# Side-chain changes in a minibinder against RecX

The target was the regulatory protein RecX from Actinomycetes, a member of a family known for modulating the recombinase RecA.

Target sequence: MAPIVRREPTPGSPADRQPEADPEQVARTILLRRLTAAPRSRSDLRGDLLKRGIPEDVADRALDRFVEVGLIDDASYSRMWVESRQRTRGVATSALRQELRRKGIEDVLVEAALSGIDPDSERERARQLVRVKARTMSRLDPQVRVRRLVGMLQRRGYSGAVAYGVVLEVLGDDVAEVGVAGAESFAQAGE

The site was largely helical. It included the target's stretch from Q25 to P39, the loop residues G70 and L71, and a helical surface bearing S76, R79, M80 and E83. The binder was a 65-residue miniprotein that faced this site with two helices.

Starting binder: DDDDSDSEIRRMMRANMLKLMKVLKEEIREARKNPGGGDGGDYFRILLELLKILKKSFKRWKRNN

Predicted complex (target, then binder):
Amino acid sequence: MAPIVRREPTPGSPADRQPEADPEQVARTILLRRLTAAPRSRSDLRGDLLKRGIPEDVADRALDRFVEVGLIDDASYSRMWVESRQRTRGVATSALRQELRRKGIEDVLVEAALSGIDPDSERERARQLVRVKARTMSRLDPQVRVRRLVGMLQRRGYSGAVAYGVVLEVLGDDVAEVGVAGAESFAQAGE
Amino acid sequence: DDDDSDSEIRRMMRANMLKLMKVLKEEIREARKNPGGGDGGDYFRILLELLKILKKSFKRWKRNN
């Protein structure tokens, strides 16, 4: 019993210029090519299909099929993203949340992927970033060293207060005088 | 090969690649049954190419993990 194949033309797409091509088969081919290269979010793949001229209803059916069989899994994608970004870059939770949201991941799945991040582990990763970077700064004035390290952490999503505290913890005696003056400045600004 | 967070992530990556290979093999088998369906020859060749690429990537991934 052979299935009835239907084709729906799409204006101005490669599928339109090849009327004998099955748009669902074209969509499946695009998805398989992208997934063969790397894990992808549903939203990223949807954008790829639409950019290639696949009709929205065809794209959504193909994506839903791939979700159903487990080839698209935003929860797994999000967990792998978080682990990778933490390991390679030490990115803070707030930055990871923004990255996942930009990838179109539903808020429920974003928070689930972030739920395993222990604040103490996050702070320890920040300390390690500072230790490694500080090794190249031994010749800088203490005030410059603190300022650059705080900026480095802030660019990775740490708040100014957390970044400053971590830098002082790691550098300790080397910048003790800078730390007292700097802590008072941040406290005054926060009021 | 079990029982830590790095092991769990590696397990997830392995499962994803194996599942994709299974789906590609099934699609190839179906494409072989209907070789005369319009662009069936091109689709079949694309699937074989993708499976070859994926097998190579998986072998490389296993060596590094």

All structures were computed, and every statement about binding rests on a prediction for the interface rather than a measurement. Each step was compared with the current lead, initially the starting binder.

## Step 1: E27D

E27, in the binder's first helix, formed a salt bridge with the target's R28. Shortening it to aspartate was predicted to impair binding severely. The variant could not be placed reliably on the target. Aspartate keeps the charge, so its shorter reach or weaker preference for helices may have been responsible.

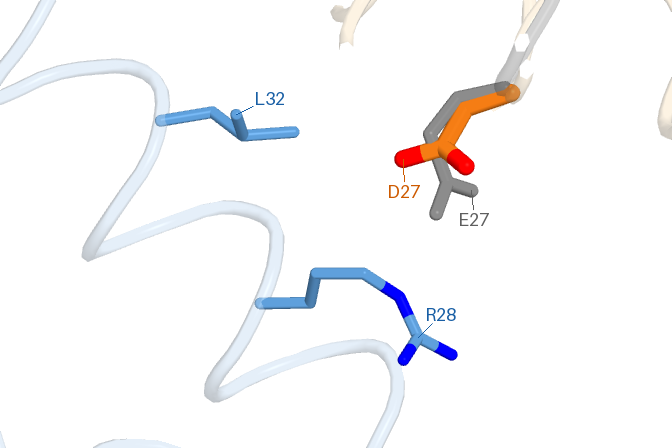
E27D overlaid on the earlier pose near the target's R28 and L32, with the old side chain gray, the new one orange and target residues blue. Here and below, any dashes link polar atoms that lie close in one sampled model; only those that persist from model to model count as bonds in the text.

## Step 2: L50W

In the binder's second helix, L50 rested against the target's L32, R33 and T36. Tryptophan brought a large predicted loss. No dependable binding arrangement emerged, perhaps because the indole was too bulky for the space leucine had filled.

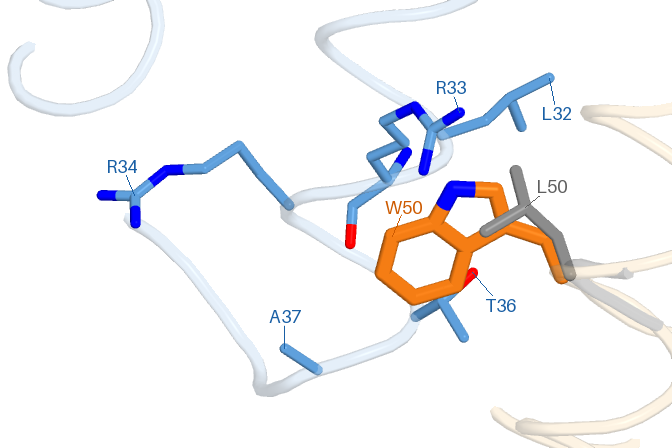
L50W overlaid on the earlier pose, with the target's L32, R33 and T36.

## Step 3: D6K+M12R+L20D

All three positions lay in the first helix. D6 sat near the target's similarly charged E83, M12 touched its S76 and R79, and L20 nestled against its L35, T36 and L71. The combination was predicted to be very harmful, and its placement was uncertain. Burying aspartate in a largely nonpolar patch was a plausible cause, though the changes were not separated.

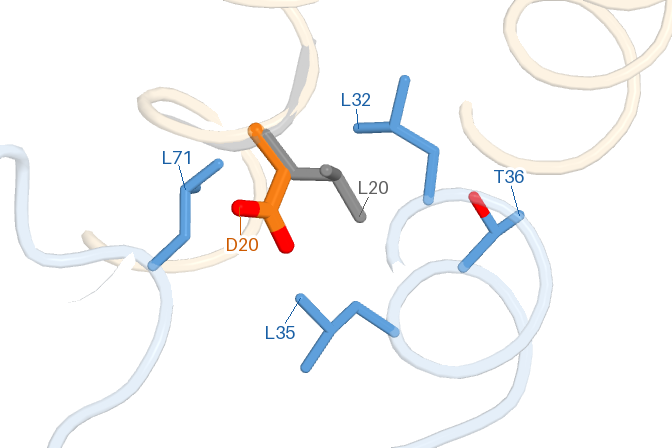
L20D overlaid on the earlier pose, with the target's L32, L35, T36 and L71.

## Step 4: E27P+I46A+I53L

Besides the bridge from E27 to the target's R28, this step involved two second-helix residues: I46, touching the target's T29, and I53, touching its T36. Predicted binding fell sharply, and no reliable complex was obtained. Proline disrupts helices and alanine offers little surface, but the blame could not be assigned to one change.

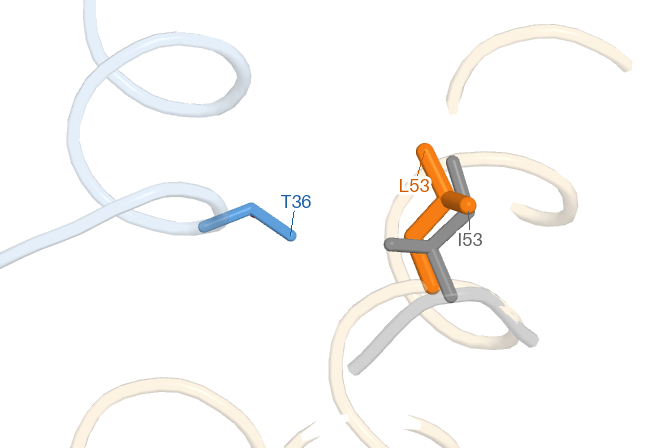
I53L overlaid on the earlier pose, beside the target's T36.

## Step 5: Y43R

Y43, in the second helix, lay against the target's Q25 and hydrogen-bonded to its R28. Arginine was predicted to be harmless but offered no advantage, so the lead stayed unchanged. The new side chain sat near the positive R28, the binder shifted, and its E27 gained contact with the target's L32. That adjustment may have offset the charge repulsion.

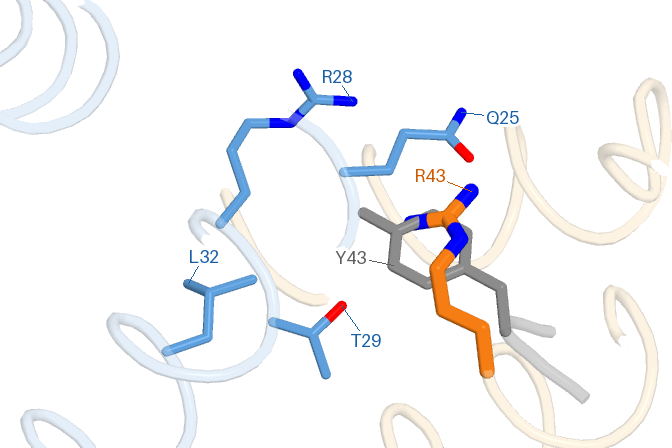
Y43R with the target's Q25, R28, T29 and L32.

## Step 6: L50D

This change put an acid in place of the leucine that met the target's L32, R33 and T36. The predicted loss was large, and the model settled on no trustworthy arrangement. Although R33 offered an opposite charge, aspartate probably could not replace leucine's nonpolar surface.

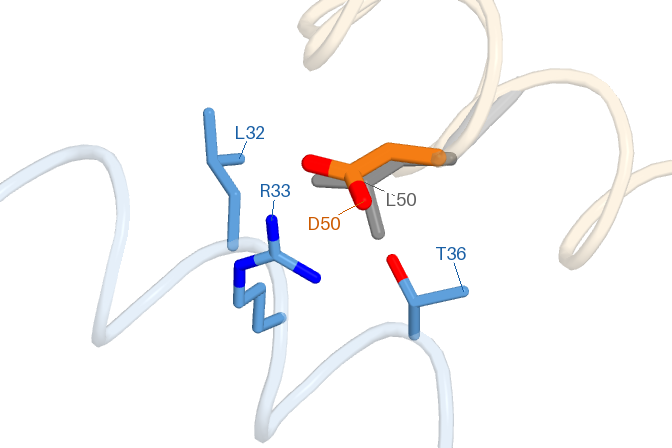
L50D overlaid on the earlier pose, with the target's L32, R33 and T36.

## Step 7: D39E+L50A+L54S

In the second helix, D39 had no lasting target contact, L50 met the target's L32, R33 and T36, and L54 also leaned on T36. Together, the changes were predicted to impair binding.

E39 remained uninvolved, while A50 and S54 only grazed T36. The binder's L20 also lost its contacts with the target's L35, T36 and L71. New interactions joined the binder's I9, N16 and K19 to the target's R87, M80 and D73, respectively, but apparently could not make up for the loosened hydrophobic center.

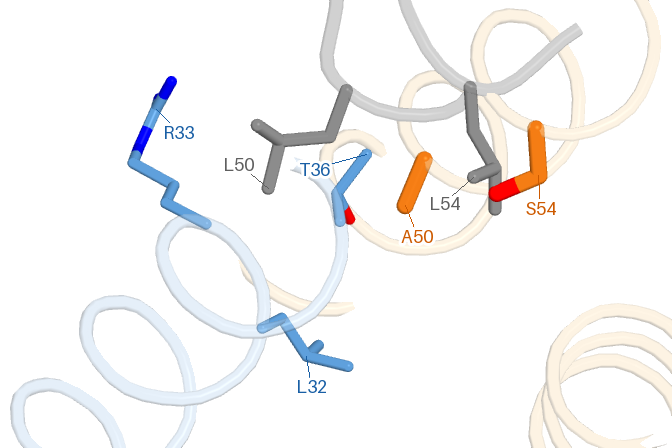
L50A and L54S with the target's L32, R33 and T36.

## Step 8: L24M

L24, in the first helix, touched the target's L32. Methionine was predicted to be harmful. It still touched L32, so the contacts did not explain the result; its greater flexibility might have carried a cost.

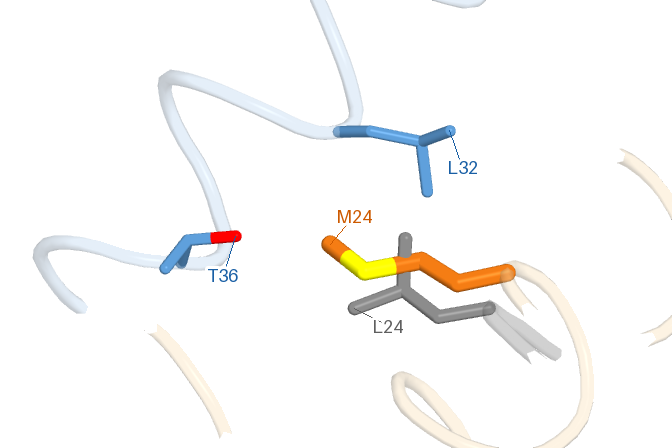
L24M with the target's L32 and T36.

## Step 9: D6V+D39V+L50D

The binder's D6 lay near the target's E83, D39 had no regular partner, and L50 contacted the target's L32, R33 and T36. A large predicted loss followed, with no credible placement. L50D alone had done the same in step 6, so the valines evidently did not rescue it, and their own effects remained unknown.

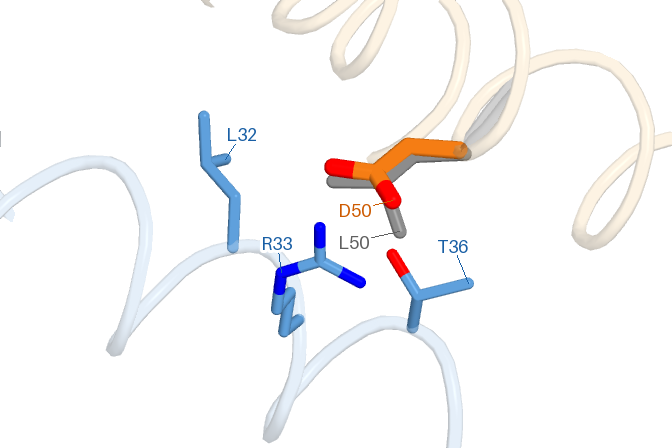
L50D from this combination overlaid on the earlier pose, with the target's L32, R33 and T36.

## Step 10: L20H

The binder's L20 occupied the patch formed by the target's L35, T36 and L71. Histidine was predicted to impair binding greatly. The position of the variant was uncertain, but a polar, rigid ring was probably a poor match for this surface.

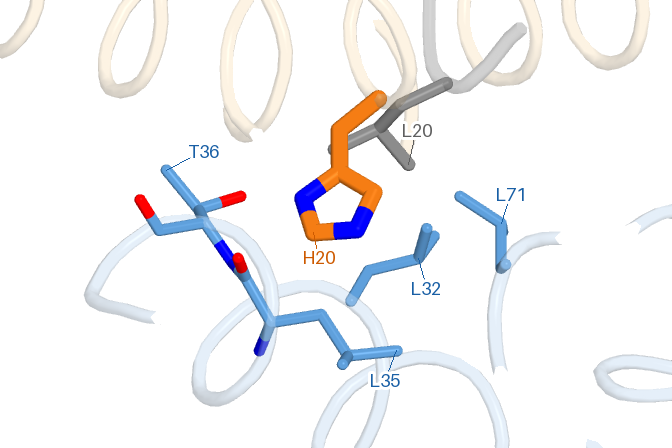
L20H with the target's L32, L35, T36 and L71.

## Step 11: L20F

The same leucine, against the target's L35, T36 and L71, became a nonpolar aromatic residue. This too was predicted to be very harmful and gave no reliable complex. Together with step 10, it suggested that the patch required leucine's size and shape as well as its hydrophobicity.

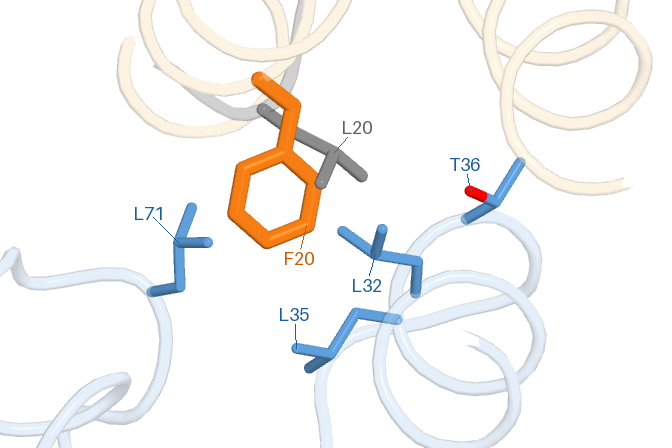
L20F overlaid on the earlier pose, with the target's L32, L35, T36 and L71.

## Step 12: D42R

D42, in the second helix, made no persistent contact with the target. Reversing its charge was predicted to improve binding, and the variant became the current lead. R42 made no persistent contact either, so direct interactions did not account for the gain. An effect on helix stability or overall charge was possible.

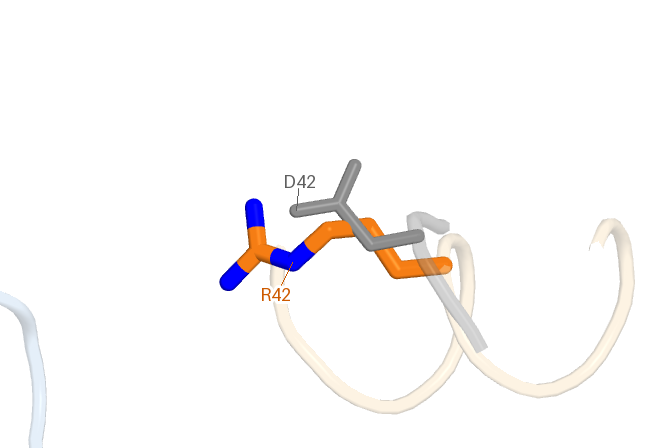
D42R, with no target residue near enough to be drawn.

## Step 13: L50F

In the lead carrying D42R, L50 still lay against the target's L32, R33 and T36. Phenylalanine produced a large predicted loss. No dependable pose was found; as with tryptophan, the ring may have been too large.

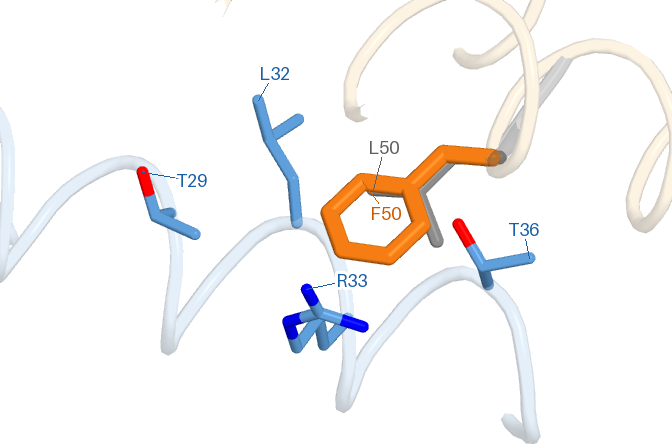
L50F overlaid on the earlier pose, with the target's T29, L32, R33 and T36.

## Step 14: S5A+D6A+N16Y

In the first helix, S5 had no stable partner, D6 lay near the target's negative E83, and N16 just brushed its M80. The set was predicted to be helpful and joined D42R in the current lead.

Y16 hydrogen-bonded to the backbone of the target's L35 and A38 and rested against L35, A38 and P39. Both alanines lightly touched the target's E83, and A6 also skimmed its R87. Tyrosine's combination of a ring and a hydroxyl seemed well suited to this spot, while D6A removed a likely repulsion. No variant isolated either contribution.

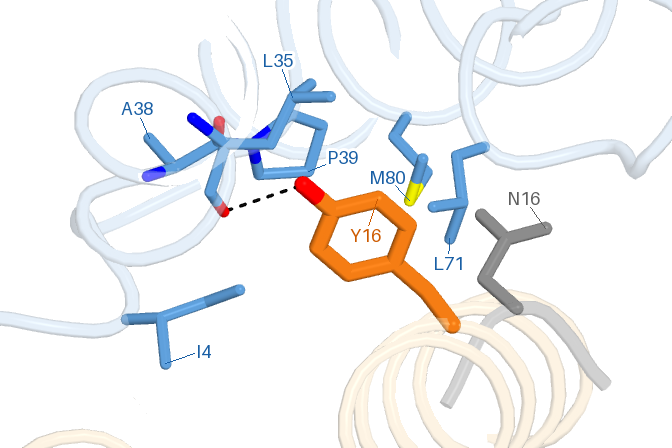
N16Y with target residues including L35, A38, P39 and M80.

## Step 15: I9N

In the current lead, the first helix's I9 touched the target's R79, M80 and E83. Asparagine left predicted binding about the same and was not carried forward. N9 lost the R79 contact, kept those with M80 and E83, and added a hydrogen bond to E83, which may have compensated for the reduced nonpolar surface.

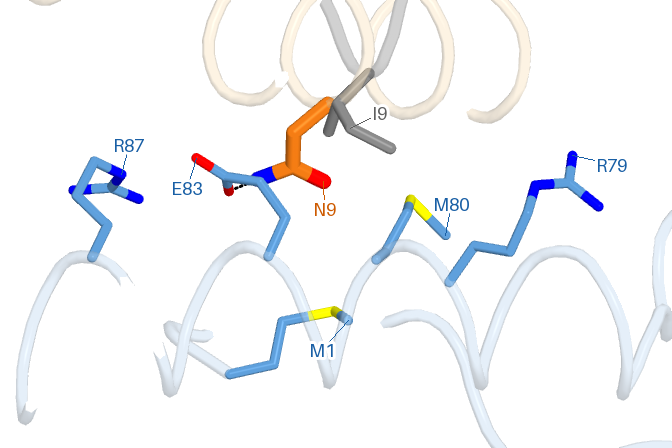
I9N with target residues including R79, M80 and E83.

## Step 16: L50F

This change was repeated in the lead from step 14, where L50 retained its contacts with the target's L32, R33 and T36. It was again predicted to impair binding severely.

This time a pose was obtained, in which F50 touched the target's T29, L32 and R33 but not T36. The binder's E8 lost its salt bridge to the target's R79, I9 left M80, and M12 left S76. Instead, E8 and M12 met the target's E83, and I9 met its S84. The larger ring appeared to displace the binder, disturbing even the other helix.

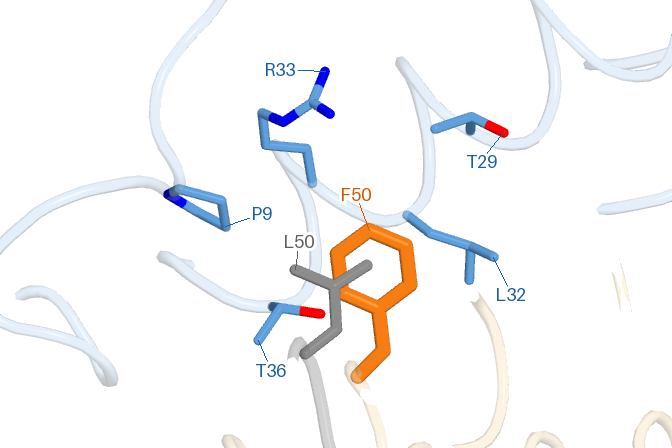
L50F with target residues including T29, L32, R33 and T36.

## The final design

The best design came from step 14 and carried S5A+D6A+N16Y+D42R. It showed a large predicted gain over the starting binder, with a confidently modelled interface.

Final binder: DDDDAASEIRRMMRAYMLKLMKVLKEEIREARKNPGGGDGGRYFRILLELLKILKKSFKRWKRNN

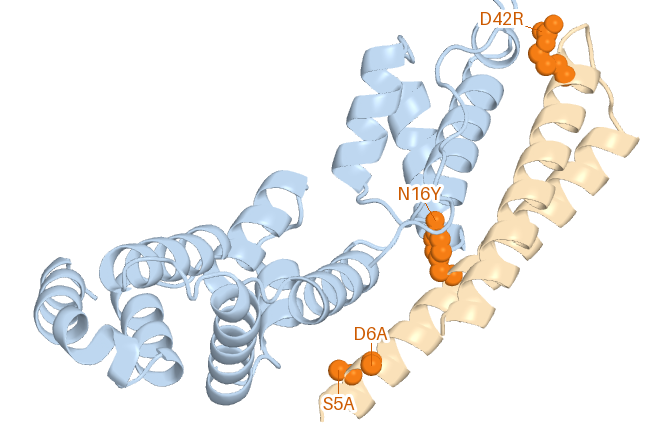
The final complex, with the target pale blue, the binder pale orange and the side chains that differ from the start as orange spheres.

## What the predictions favor against RecX

The predictions favored a center of binder leucines: L20 against the target's L35, T36 and L71, L50 against its L32, R33 and T36, and L24 against its L32. Rings at 20 or 50, aspartate at 50 and methionine at 24 were all disfavored, as were combinations that put aspartate at 20 or shrank both 50 and 54.

Around this center, the binder's K19 and V23 covered the target's L71, I46 met T29, and I53 met T36. Toward the start of the first helix, E8 paired with the target's R79, M12 lay against its S76, R79 and M80, and M13 touched its P39. None of these binder positions was tested alone.

The favored additions were tyrosine at 16, reaching the target's backbone at L35 and A38, together with alanines at 5 and 6, and separately arginine at 42. Position 9 accepted asparagine and position 43 accepted arginine. Glutamate was preferred to aspartate at 27, although its salt bridge was not among the final contacts. Overall, the predictions favored preserving the close aliphatic fit and making changes around its edges.